# Antibody substitutions against a bacterial dehydratase

An arginine on a target helix sits at the centre of this binding site, with a methionine and an aspartate next in sequence. The target is a putative bacterial pterin-4-alpha-carbinolamine dehydratase, or possibly one domain of it, and the binder is an antibody Fv. All structures and binding effects described here come from prediction, not from measurement.

Target sequence: MVGRRGQEGAMAADEDTIEPPHGWELTGDRLHRELEFADFTEAFAFMTRVAAEAERMDHHPDWSNSYNTVTIDLVSHDAGGLTSRDQALAEAINSLVDAPDDV

Starting design: VH: QVQLQQSGAELVKPGASVKLSCKASGYDITYTWMQWVKQRPGQGLEWIGEILAVDGLTNYNQKFKGKATLTVDTSSSTAYMQLSSLTSEDSAVYYCANELYLRLYWGQGTTLTVSS VL: DVVMTQTPLSLPVSLGDQASISCRSSQSLVLLDPSRYLHWYLQKPGQSPKLLIYKASSRASGVPDRFSGSGSGTDFTLKISRVEAEDLGVYFCSQRVLKTLTFGGGTKLEIK

The predicted pose of the binder on its target:
């Protein structure tokens, strides 16, 4: 296989062996995560922190919010699929998610 | 645990360039930011910039644009900072620090002396 | 530009005293939750800085409970309830605002 790999979707098959970052699902050509918060105020505050990381990385999610739920999809539209920047943003988002000491 | 080993002390002449290194071990730096910080003798910490290891994206303190150039070689887990057109004002200890879960883990520092 | 102002610049104390160090940011109005990006570091003589408090109030691993952090908005405080000799050094606050990381000017804790 030579020559045209970067121009075709043949590279998508290697994504089936990629382990998504903790808390994320590989859904088609995207990293997907849903997060639930106590209320809208917490969800929106979280979204503003994600926005800061997205701006820092020059990489922005496809995302939505409904009341206390934030739905996040990471994909590189220019590349037509996942890139290393999507994985980096997923890890940065993981760093923003608090884990309580009392589980 | 993250360990950052910086290159040894440098003595250079004004007008020269120098390239400092910071090698990480004990952790995968691929999706992390490496920071660079300047500290002149008896003075505070001054942020130079950062580099995202996986693809080399940089953010610089405006003061250091044109002075510092950050690069990274992920395969060797080594970050680099080149300082150009050196003057006595560049004499300082330079730290690298890896950002992990919103907090910094620091190297031991590299002393740079710029002297005629 | 973000400016982090620490006070005092020098803090002489006796062993066993309480110490209090202040850090004020010029740009908290661009952050919605600035305490999550506010950290404290201790640089002991001849050493690199080490993390002491993160997210304004969380103690790093191995940091004694005599250290506490508090504050919100633009004003943050580090307290040491009973200063010990090993606490000597320079304390720095730091804050990230978007693409910029800024350090305070430092507070030198020293014995009278």
């Amino acid at each position: 296989m030579v020559g045209r790999r970067g121009q075709e979707g043949a590279m998508a098959a290697d994504e089936d062996t990629i382990e998504p970052p903790h808390g994320w699902e590989l859904t088609g050509d995207r990293l997907h995560r849903e997060l639930e918060f106590a209320d809208f105020t917490e969800a929106f505050a979280f979204m503003t922190r994600v926005a800061a990381e997205a701006e820092r990385m020059d990489h922005h999610p496809d995302w939505s919010n409904s009341y206390n739920t934030v739905t996040i999809d990471l994909v590189s539209h220019d590349a037509g699929g996942l890139t290393s920047r999507d994985q980096a943003l997923a890890e940065a988002i993981n760093s923003l998610v608090d884990a309580p000491d009392d589980v | 645990q993250v360990q950052l080993q910086q290159s040894g002390a440098e003595l250079v002449k004004p007008g020269a360039s120098v390239k400092l290194s910071c090698k990480a071990s004990g952790y995968d730096i691929t999706y992390t930011w490496m920071q660079w910080v300047k500290q002149r003798p008896g003075q505070g910490l001054e942020w130079i910039g950062e580099i995202l290891a996986v693809d080399g994206l940089t953010n610089y303190n405006q003061k250091f644009k044109g002075k510092a150039t950050l690069t990274v070689d992920t395969s060797s887990s080594t970050a680099y900072m080149q300082l150009s057109s050196l003057t006595s004002e560049d004499s300082a200890v330079y730290y690298c620090a890896n950002e992990l879960y919103l907090r910094l883990y620091w190297g031991q520092g590299t002393t740079l002396t710029v002297s005629s | 530009d973000v400016v982090m102002t620490q006070t005092p610049l020098s803090l002489p104390v006796s062993l066993g005293d309480q110490a209090s160090i202040s850090c004020r940011s010029s740009q908290s109005l661009v952050l919605l939750d600035p305490s999550r990006y506010l950290h404290w570091y201790l640089q002991k003589p001849g050493q690199s800085p080490k993390l002491l408090i993160y997210k304004a109030s969380s103690r790093a691993s191995g940091v004694p409970d005599r250290f506490s952090g508090s504050g919100s908005g633009t004003d943050f405080t580090l307290k040491i309830s009973r200063v010990e000799a090993e606490d000597l050094g320079v304390y720095f606050c730091s804050q990230r605002v978007l693409k910029t990381l800024t350090f305070g000017g430092g507070t030198k804790l020293e014995i009278k």

The prefixes H: and L: mark the antibody's heavy and light chains, each numbered sequentially, and unprefixed residues belong to the target.

In the starting design, the central arginine, Arg56, forms salt bridges with H:Glu50 and H:Glu99 and lies against H:Trp33, L:Lys99 and the like-charged L:Arg96. To one side, the heavy chain covers the helix carrying Arg85, Gln87 and Glu91. To the other, the light chain reaches Thr48, Arg49 and Ala52. This design is the initial running best.

## Arg56 and the neighbouring helix

Round 1 makes the substitution H:Trp33Glu, and predicted affinity falls sharply. The tryptophan rests against Arg56 and Met57, whereas the glutamate variant has no reliable modelled pose. An acid might seem a natural partner for arginine, but Arg56 already has acidic partners, and the indole probably supplies a broad surface that glutamate cannot.

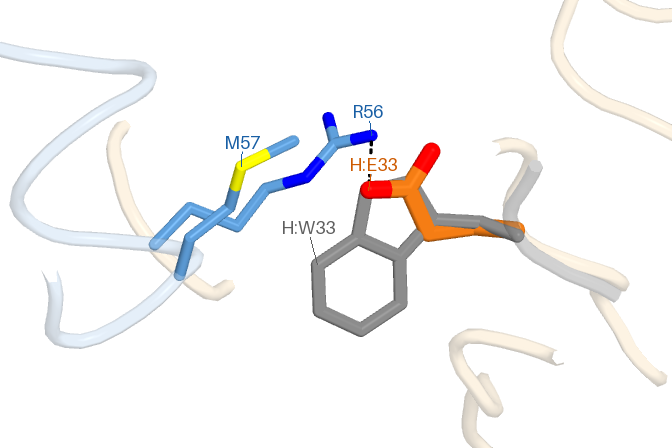
H:Trp33Glu beside Arg56 and Met57, with the old side chain gray, the new one orange and target residues blue. Only one of the repeated predictions is pictured each time, with dashes for its possible hydrogen bonds; a bond that most other predictions lack is treated as absent in the text.

In round 2, H:Asp55Tyr leaves predicted affinity essentially unchanged. The salt bridge to Arg85 gives way to packing on that residue and a hydrogen bond to the Met57 backbone. Nearby, H:Leu57 trades Arg85 for Asp58, and H:Val54 loses Ser84. Gains and losses appear to cancel, and the aspartate stays.

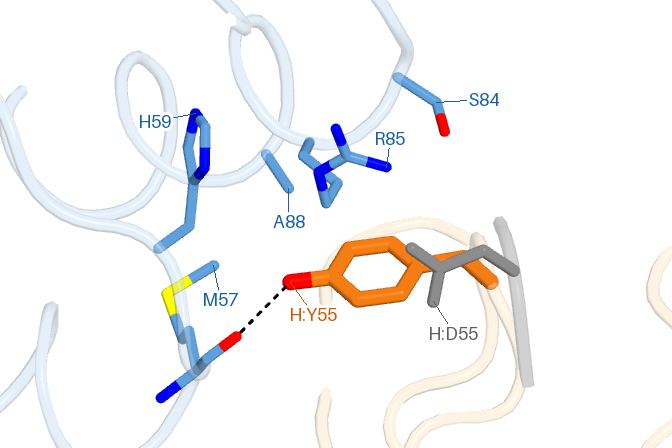
H:Asp55Tyr near Met57, Ser84 and Arg85.

Round 3 combines H:Tyr31Gln, H:Glu50Phe, H:Leu52Val and L:Leu98Asn, and the variant is predicted to bind far worse. The original residues provide, respectively, a hydrogen bond to Gln87, a salt bridge to Arg56, and nonpolar contact with Met57 and with Ala52. No dependable pose emerges, so the loss cannot be traced to any one substitution.

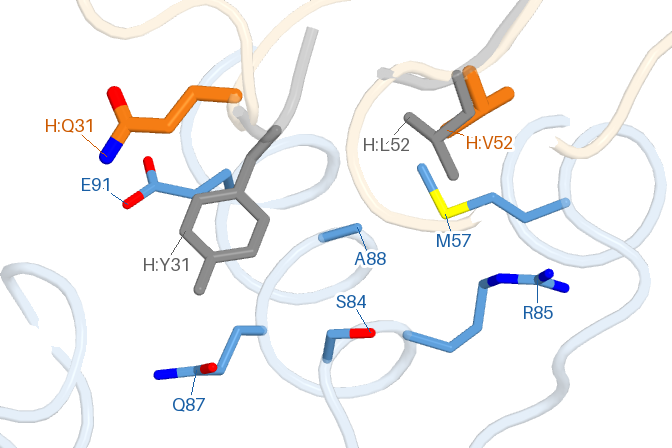
H:Tyr31Gln and H:Leu52Val, laid onto the earlier design's pose, near Met57, Gln87 and Glu91.

With H:Gln35Tyr in round 4, predicted affinity rises. The glutamine only grazes Arg56, while the longer tyrosine forms a hydrogen bond with it. The hydroxyl plausibly helps to satisfy the guanidinium group without adding charge. This variant becomes the running best.

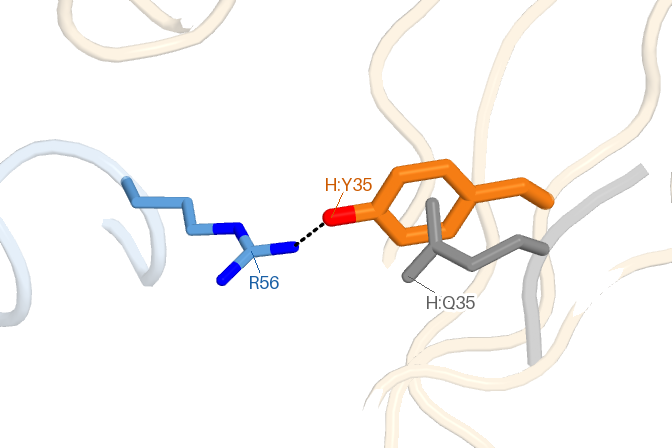
H:Gln35Tyr beside Arg56.

## The Gln87 helix and the light-chain arginines

Round 5 introduces H:Tyr31His, H:Asp55Glu and L:Arg96Trp, with a steep fall in predicted affinity. These positions face Gln87, Arg85 and Arg56 in the running best. The substitutions look reasonable on paper, since they keep a ring, keep an acid and remove a like charge. Yet the variant cannot be placed on the target with confidence, and contacts offer no explanation.

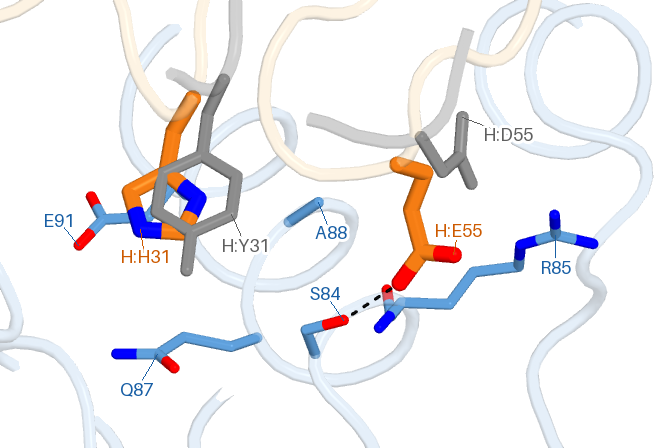
H:Tyr31His and H:Asp55Glu near Arg85, Gln87 and Glu91.

The round 6 variant, carrying H:Tyr31Trp, H:Leu57Pro and H:Tyr105Lys, is predicted to bind worse. Tryptophan still covers Gln87, Ala88 and Glu91 but lacks the hydrogen bond to Gln87. Proline hardly reaches Met57 and gives up the leucine's contact with Arg85, although H:Asp55 gains packing there. Neither residue at H:105 holds a steady target contact. The lost bond and the thinner packing may both contribute.

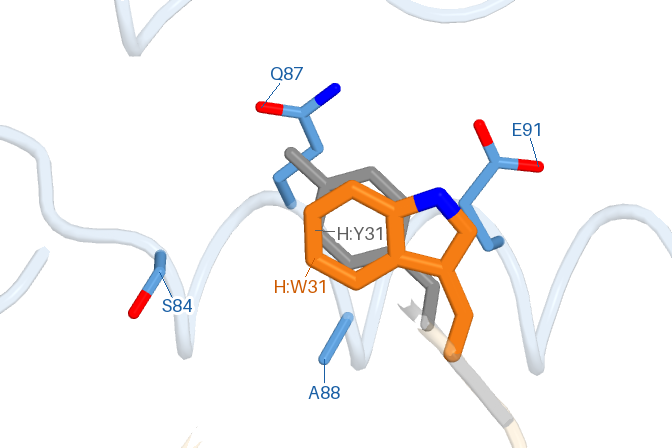
H:Tyr31Trp against Gln87, Ala88 and Glu91.

Round 7 tests L:Arg36Phe, L:Leu38Phe, L:Arg96Tyr and L:Leu101Asn, and predicted affinity holds about level. L:Phe36 lies against Arg49 and Leu96, and L:Tyr96 hydrogen-bonds to Arg56, so both like-charge pairings disappear. L:38 and L:101 make no steady contact before or after.

Elsewhere, L:Tyr37 gains hydrogen bonds to Glu53 and the Arg49 backbone, and H:Leu102 meets Leu96. However, L:Leu32 leaves Thr48, and L:Leu98 leaves Ala52 and Glu55. These losses may offset the improved charge balance, and the set is not kept.

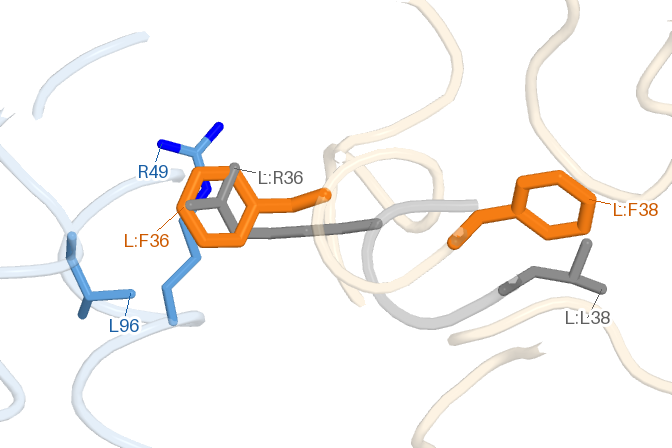
L:Arg36Phe and L:Leu38Phe, shown with Arg49 and Leu96.

In round 8, H:Tyr31Leu, H:Leu57Tyr, L:Arg96Gly and L:Val97His together lower predicted affinity greatly. H:Leu31 keeps the tyrosine's packing but cannot hydrogen-bond to Gln87. H:Tyr57 extends its contacts to Asp58, while L:97 stays clear of the target. Glycine at L:96 abandons Arg56, the pose shifts, and L:Lys99 loses its salt bridge to Asp58. Removing a repulsive charge may be of little use when its packing surface goes too, though no single cause is isolated.

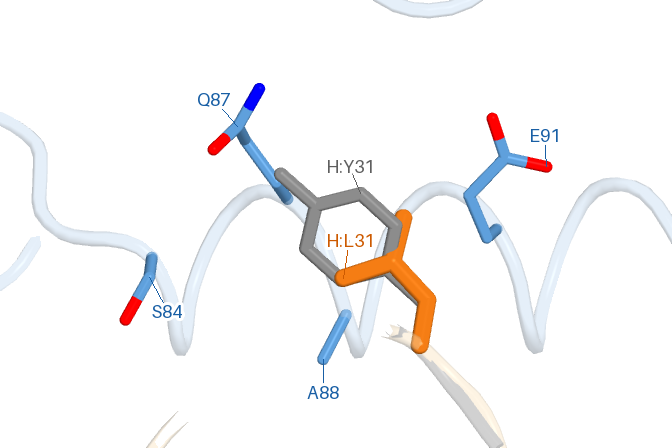
H:Tyr31Leu against Gln87, Ala88 and Glu91.

Round 9 brings together H:Tyr31Trp, H:Asp55Lys and L:Arg59Leu, and the design is predicted to bind much worse. Its pose is too uncertain for new contacts to be read. Lysine replaces the acidic partner of Arg85 with a like charge, a plausible liability, and the tyrosine hydroxyl facing Gln87 is again absent. L:Arg59 only brushes Asp102 beforehand.

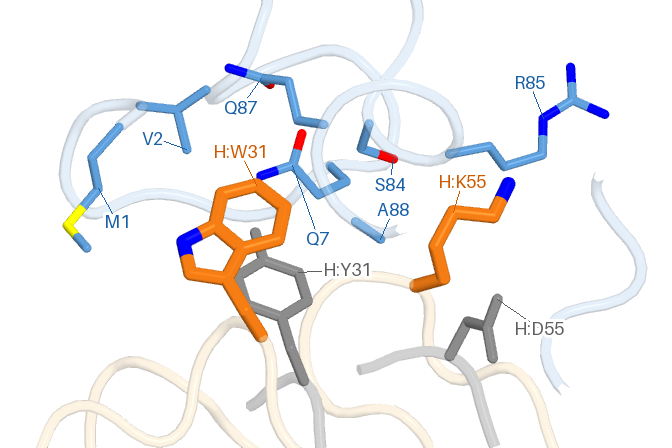
H:Tyr31Trp and H:Asp55Lys near Ser84, Arg85 and Gln87.

Round 10 repeats H:Trp33Glu, now alongside the retained H:Tyr35, and predicted affinity again drops steeply. As before, no trustworthy pose is found. The added hydrogen bond to Arg56 apparently cannot make up for the indole's packing on Arg56 and Met57.

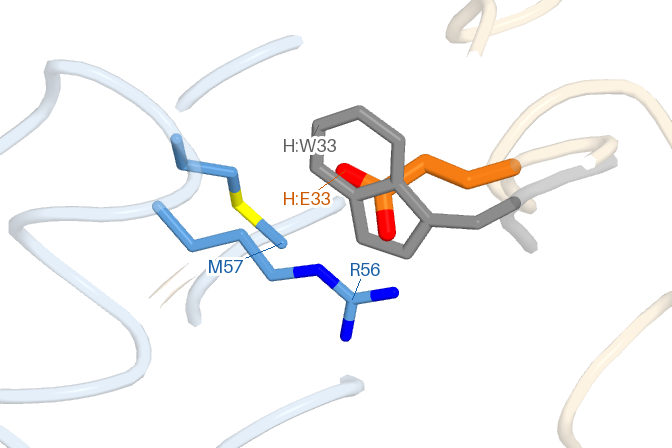
H:Trp33Glu, laid onto the earlier design's pose, beside Arg56 and Met57.

## The Arg49 patch and the heavy-chain face

For L:Leu31Gly, L:Arg36Phe and L:Leu98Val in round 11, predicted affinity rises. Phenylalanine again replaces a positive charge near Arg49 with a ring that contacts both Arg49 and Leu96. L:Gly31 comes just within reach of Thr48, and the shorter L:Val98 keeps Glu55 while releasing Ala52.

Further contacts form from H:Leu52 to Ala88, H:Tyr101 to Ala99 and L:Lys99 to Arg56, suggesting a closer overall fit. Because L:Arg36Phe also belongs to the neutral set in round 7, it cannot take the credit alone. All three substitutions enter the running best.

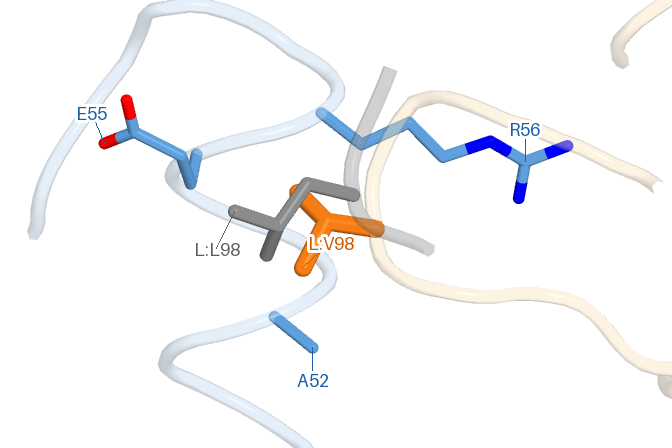
L:Leu98Val near Ala52, Glu55 and Arg56.

Round 12 applies H:Tyr31Arg, H:Val54Met, L:Tyr37Arg and L:Ser61Asn, giving a variant predicted to bind worse. H:Arg31 gains a salt bridge to Glu91 but loses the hydrogen bond to Gln87. L:Arg37 pairs with Glu53, yet also brings positive charge close to Arg56. H:Met54 spreads from Ser84 onto Arg85 and Ala88, as H:Leu57 and H:Leu52 lose those respective contacts. L:61 remains marginal at Val103. The new salt bridges seem not to repay what is disturbed.

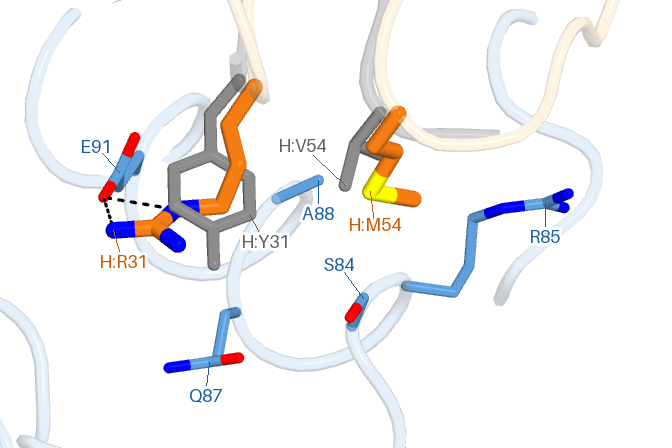
H:Tyr31Arg and H:Val54Met near Ser84, Arg85, Gln87 and Glu91.

Round 13 makes H:Tyr31Asn, H:Leu52Tyr and H:Asp55Gln, and predicted affinity falls. The short asparagine reaches only Glu91, and glutamine touches Arg85 without a salt bridge. H:Tyr52 preserves the leucine's contacts with Met57 and Ala88, but H:Val54 leaves Ser84 and H:Leu57 leaves Arg85. A looser hold along this helix is the likely explanation.

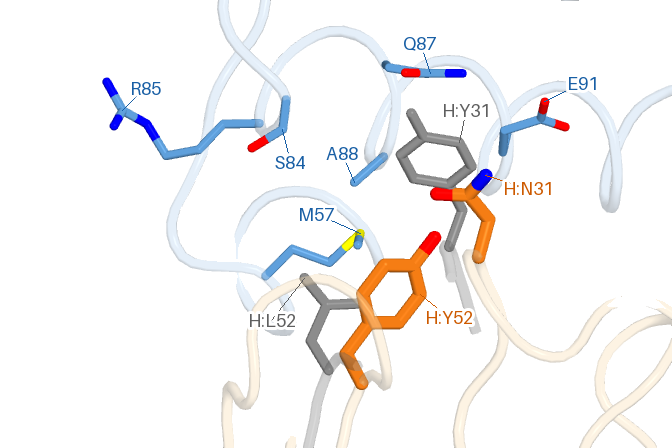
H:Tyr31Asn and H:Leu52Tyr near Met57, Gln87, Ala88 and Glu91.

The substitutions in round 14 are H:Trp33Asp, H:Leu52Trp, H:Leu102His and L:Phe36Trp, and the fall in predicted affinity is large. H:Asp33 forms a salt bridge with Arg56, while H:Trp52 takes up packing on Arg56 and Met57 and gives up Ala88. H:His102 moves from Ser95 and Leu96 to Pro100, L:Trp36 keeps the phenylalanine's partners, and the whole pose shifts. Although the substitutions are not separated, the result agrees with rounds 1 and 10: an acid appears a poor replacement for H:Trp33.

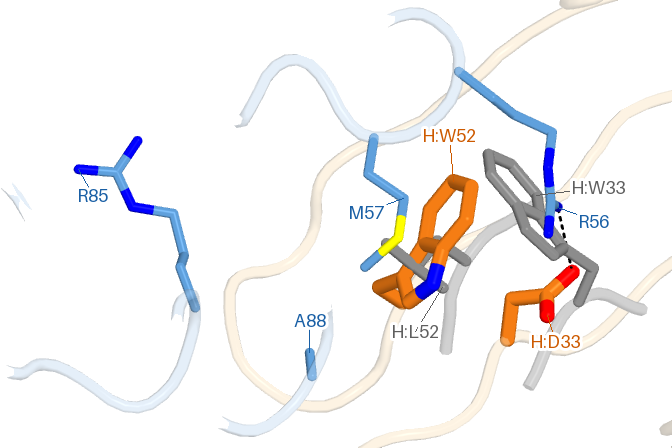
H:Leu52Trp and H:Trp33Asp beside Arg56 and Met57.

Round 15 tests H:Tyr31Ile alone, and the variant is predicted to bind worse. Isoleucine retains Ala88 and Glu91 but neither touches nor hydrogen-bonds to Gln87. H:Tyr101 also loses Ala99, while H:Leu57 gains Asp58 and L:Lys99 gains Glu55. This isolated substitution suggests that the tyrosine's reach and hydroxyl matter, consistent with the lower predicted affinity of every other variant that replaces it.

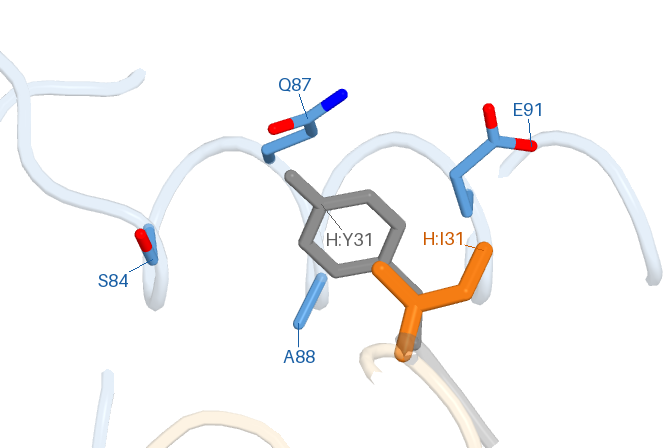
H:Tyr31Ile near Gln87, Ala88 and Glu91.

## CDR-H3 and the C-terminal loop

Round 16 combines H:Tyr27Arg, H:Tyr35Gln, H:Leu100Tyr and H:Tyr101Phe, and the design is predicted to bind better. H:Tyr100 settles against Pro100, where leucine has no steady contact. H:Phe101 keeps Ala99 and Pro100 and adds Ser95 and Asp98. H:Arg27 just reaches Asp102, and L:Leu32 gains Arg49.

Restoring glutamine at H:35 surrenders the hydrogen bond won in round 4, so that bond is dispensable in this combination. Aromatic rings commonly pack well on proline, and wider coverage of the loop may outweigh the loss, although no substitution is tested alone. The whole set is kept.

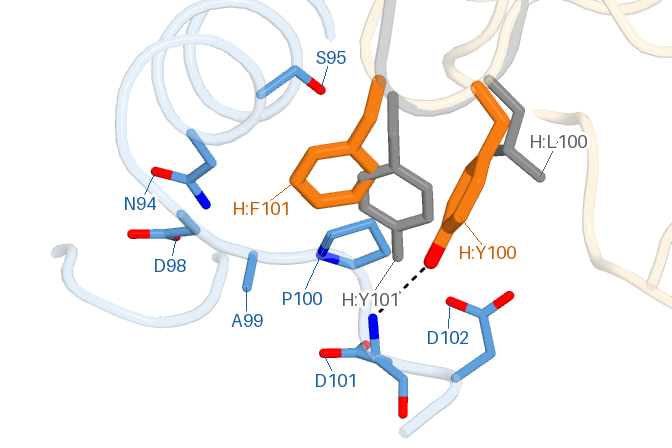
H:Tyr101Phe and H:Leu100Tyr near Ser95, Asp98, Ala99 and Pro100.

## What the target wants from a binder

The round 16 design is the best overall, with a confidently modelled interface and a predicted affinity far above that of the start. It carries H:Tyr27Arg, H:Leu100Tyr, H:Tyr101Phe, L:Leu31Gly, L:Arg36Phe and L:Leu98Val.

Final design: VH: QVQLQQSGAELVKPGASVKLSCKASGRDITYTWMQWVKQRPGQGLEWIGEILAVDGLTNYNQKFKGKATLTVDTSSSTAYMQLSSLTSEDSAVYYCANEYFLRLYWGQGTTLTVSS VL: DVVMTQTPLSLPVSLGDQASISCRSSQSLVGLDPSFYLHWYLQKPGQSPKLLIYKASSRASGVPDRFSGSGSGTDFTLKISRVEAEDLGVYFCSQRVVKTLTFGGGTKLEIK

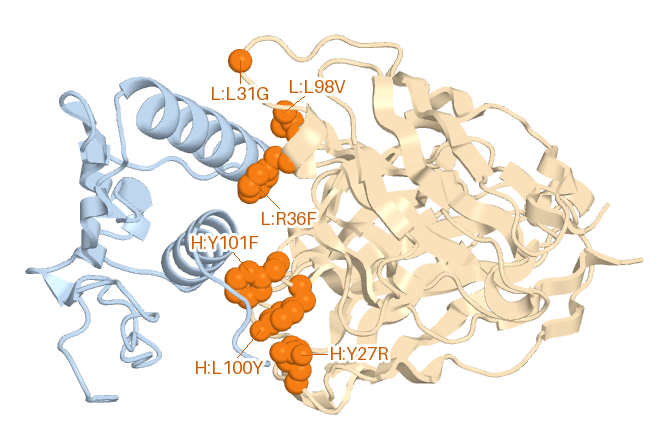
The final complex, with the target pale blue, the binder pale orange and side chains that differ from the start as orange spheres.

The predictions favor a broad aromatic at H:33 against Arg56 and Met57, and a tyrosine at H:31 that spans Gln87, Ala88 and Glu91 while hydrogen-bonding to Gln87. These preferences have the most direct support. The best design also keeps acids at H:50 and H:99 for Arg56, leucines at H:52 and H:57 for Met57, and L:Lys99 for Asp58. Arg85 accepts either aspartate or tyrosine at H:55.

At the edges, the favored combinations place aromatics at H:100 and H:101 on the Pro100 loop and phenylalanine at L:36 against Arg49 and Leu96. They pair these with valine at L:98 and glycine at L:31, whose backbone hydrogen-bonds to Thr48 in the final model.

The predictions argue against an acid at H:33 and against replacing H:Tyr31. With less certainty, they also disfavor stripping the side chain from L:96, adding positive charge beside Arg56 or Arg85, and trading established packing for a new salt bridge.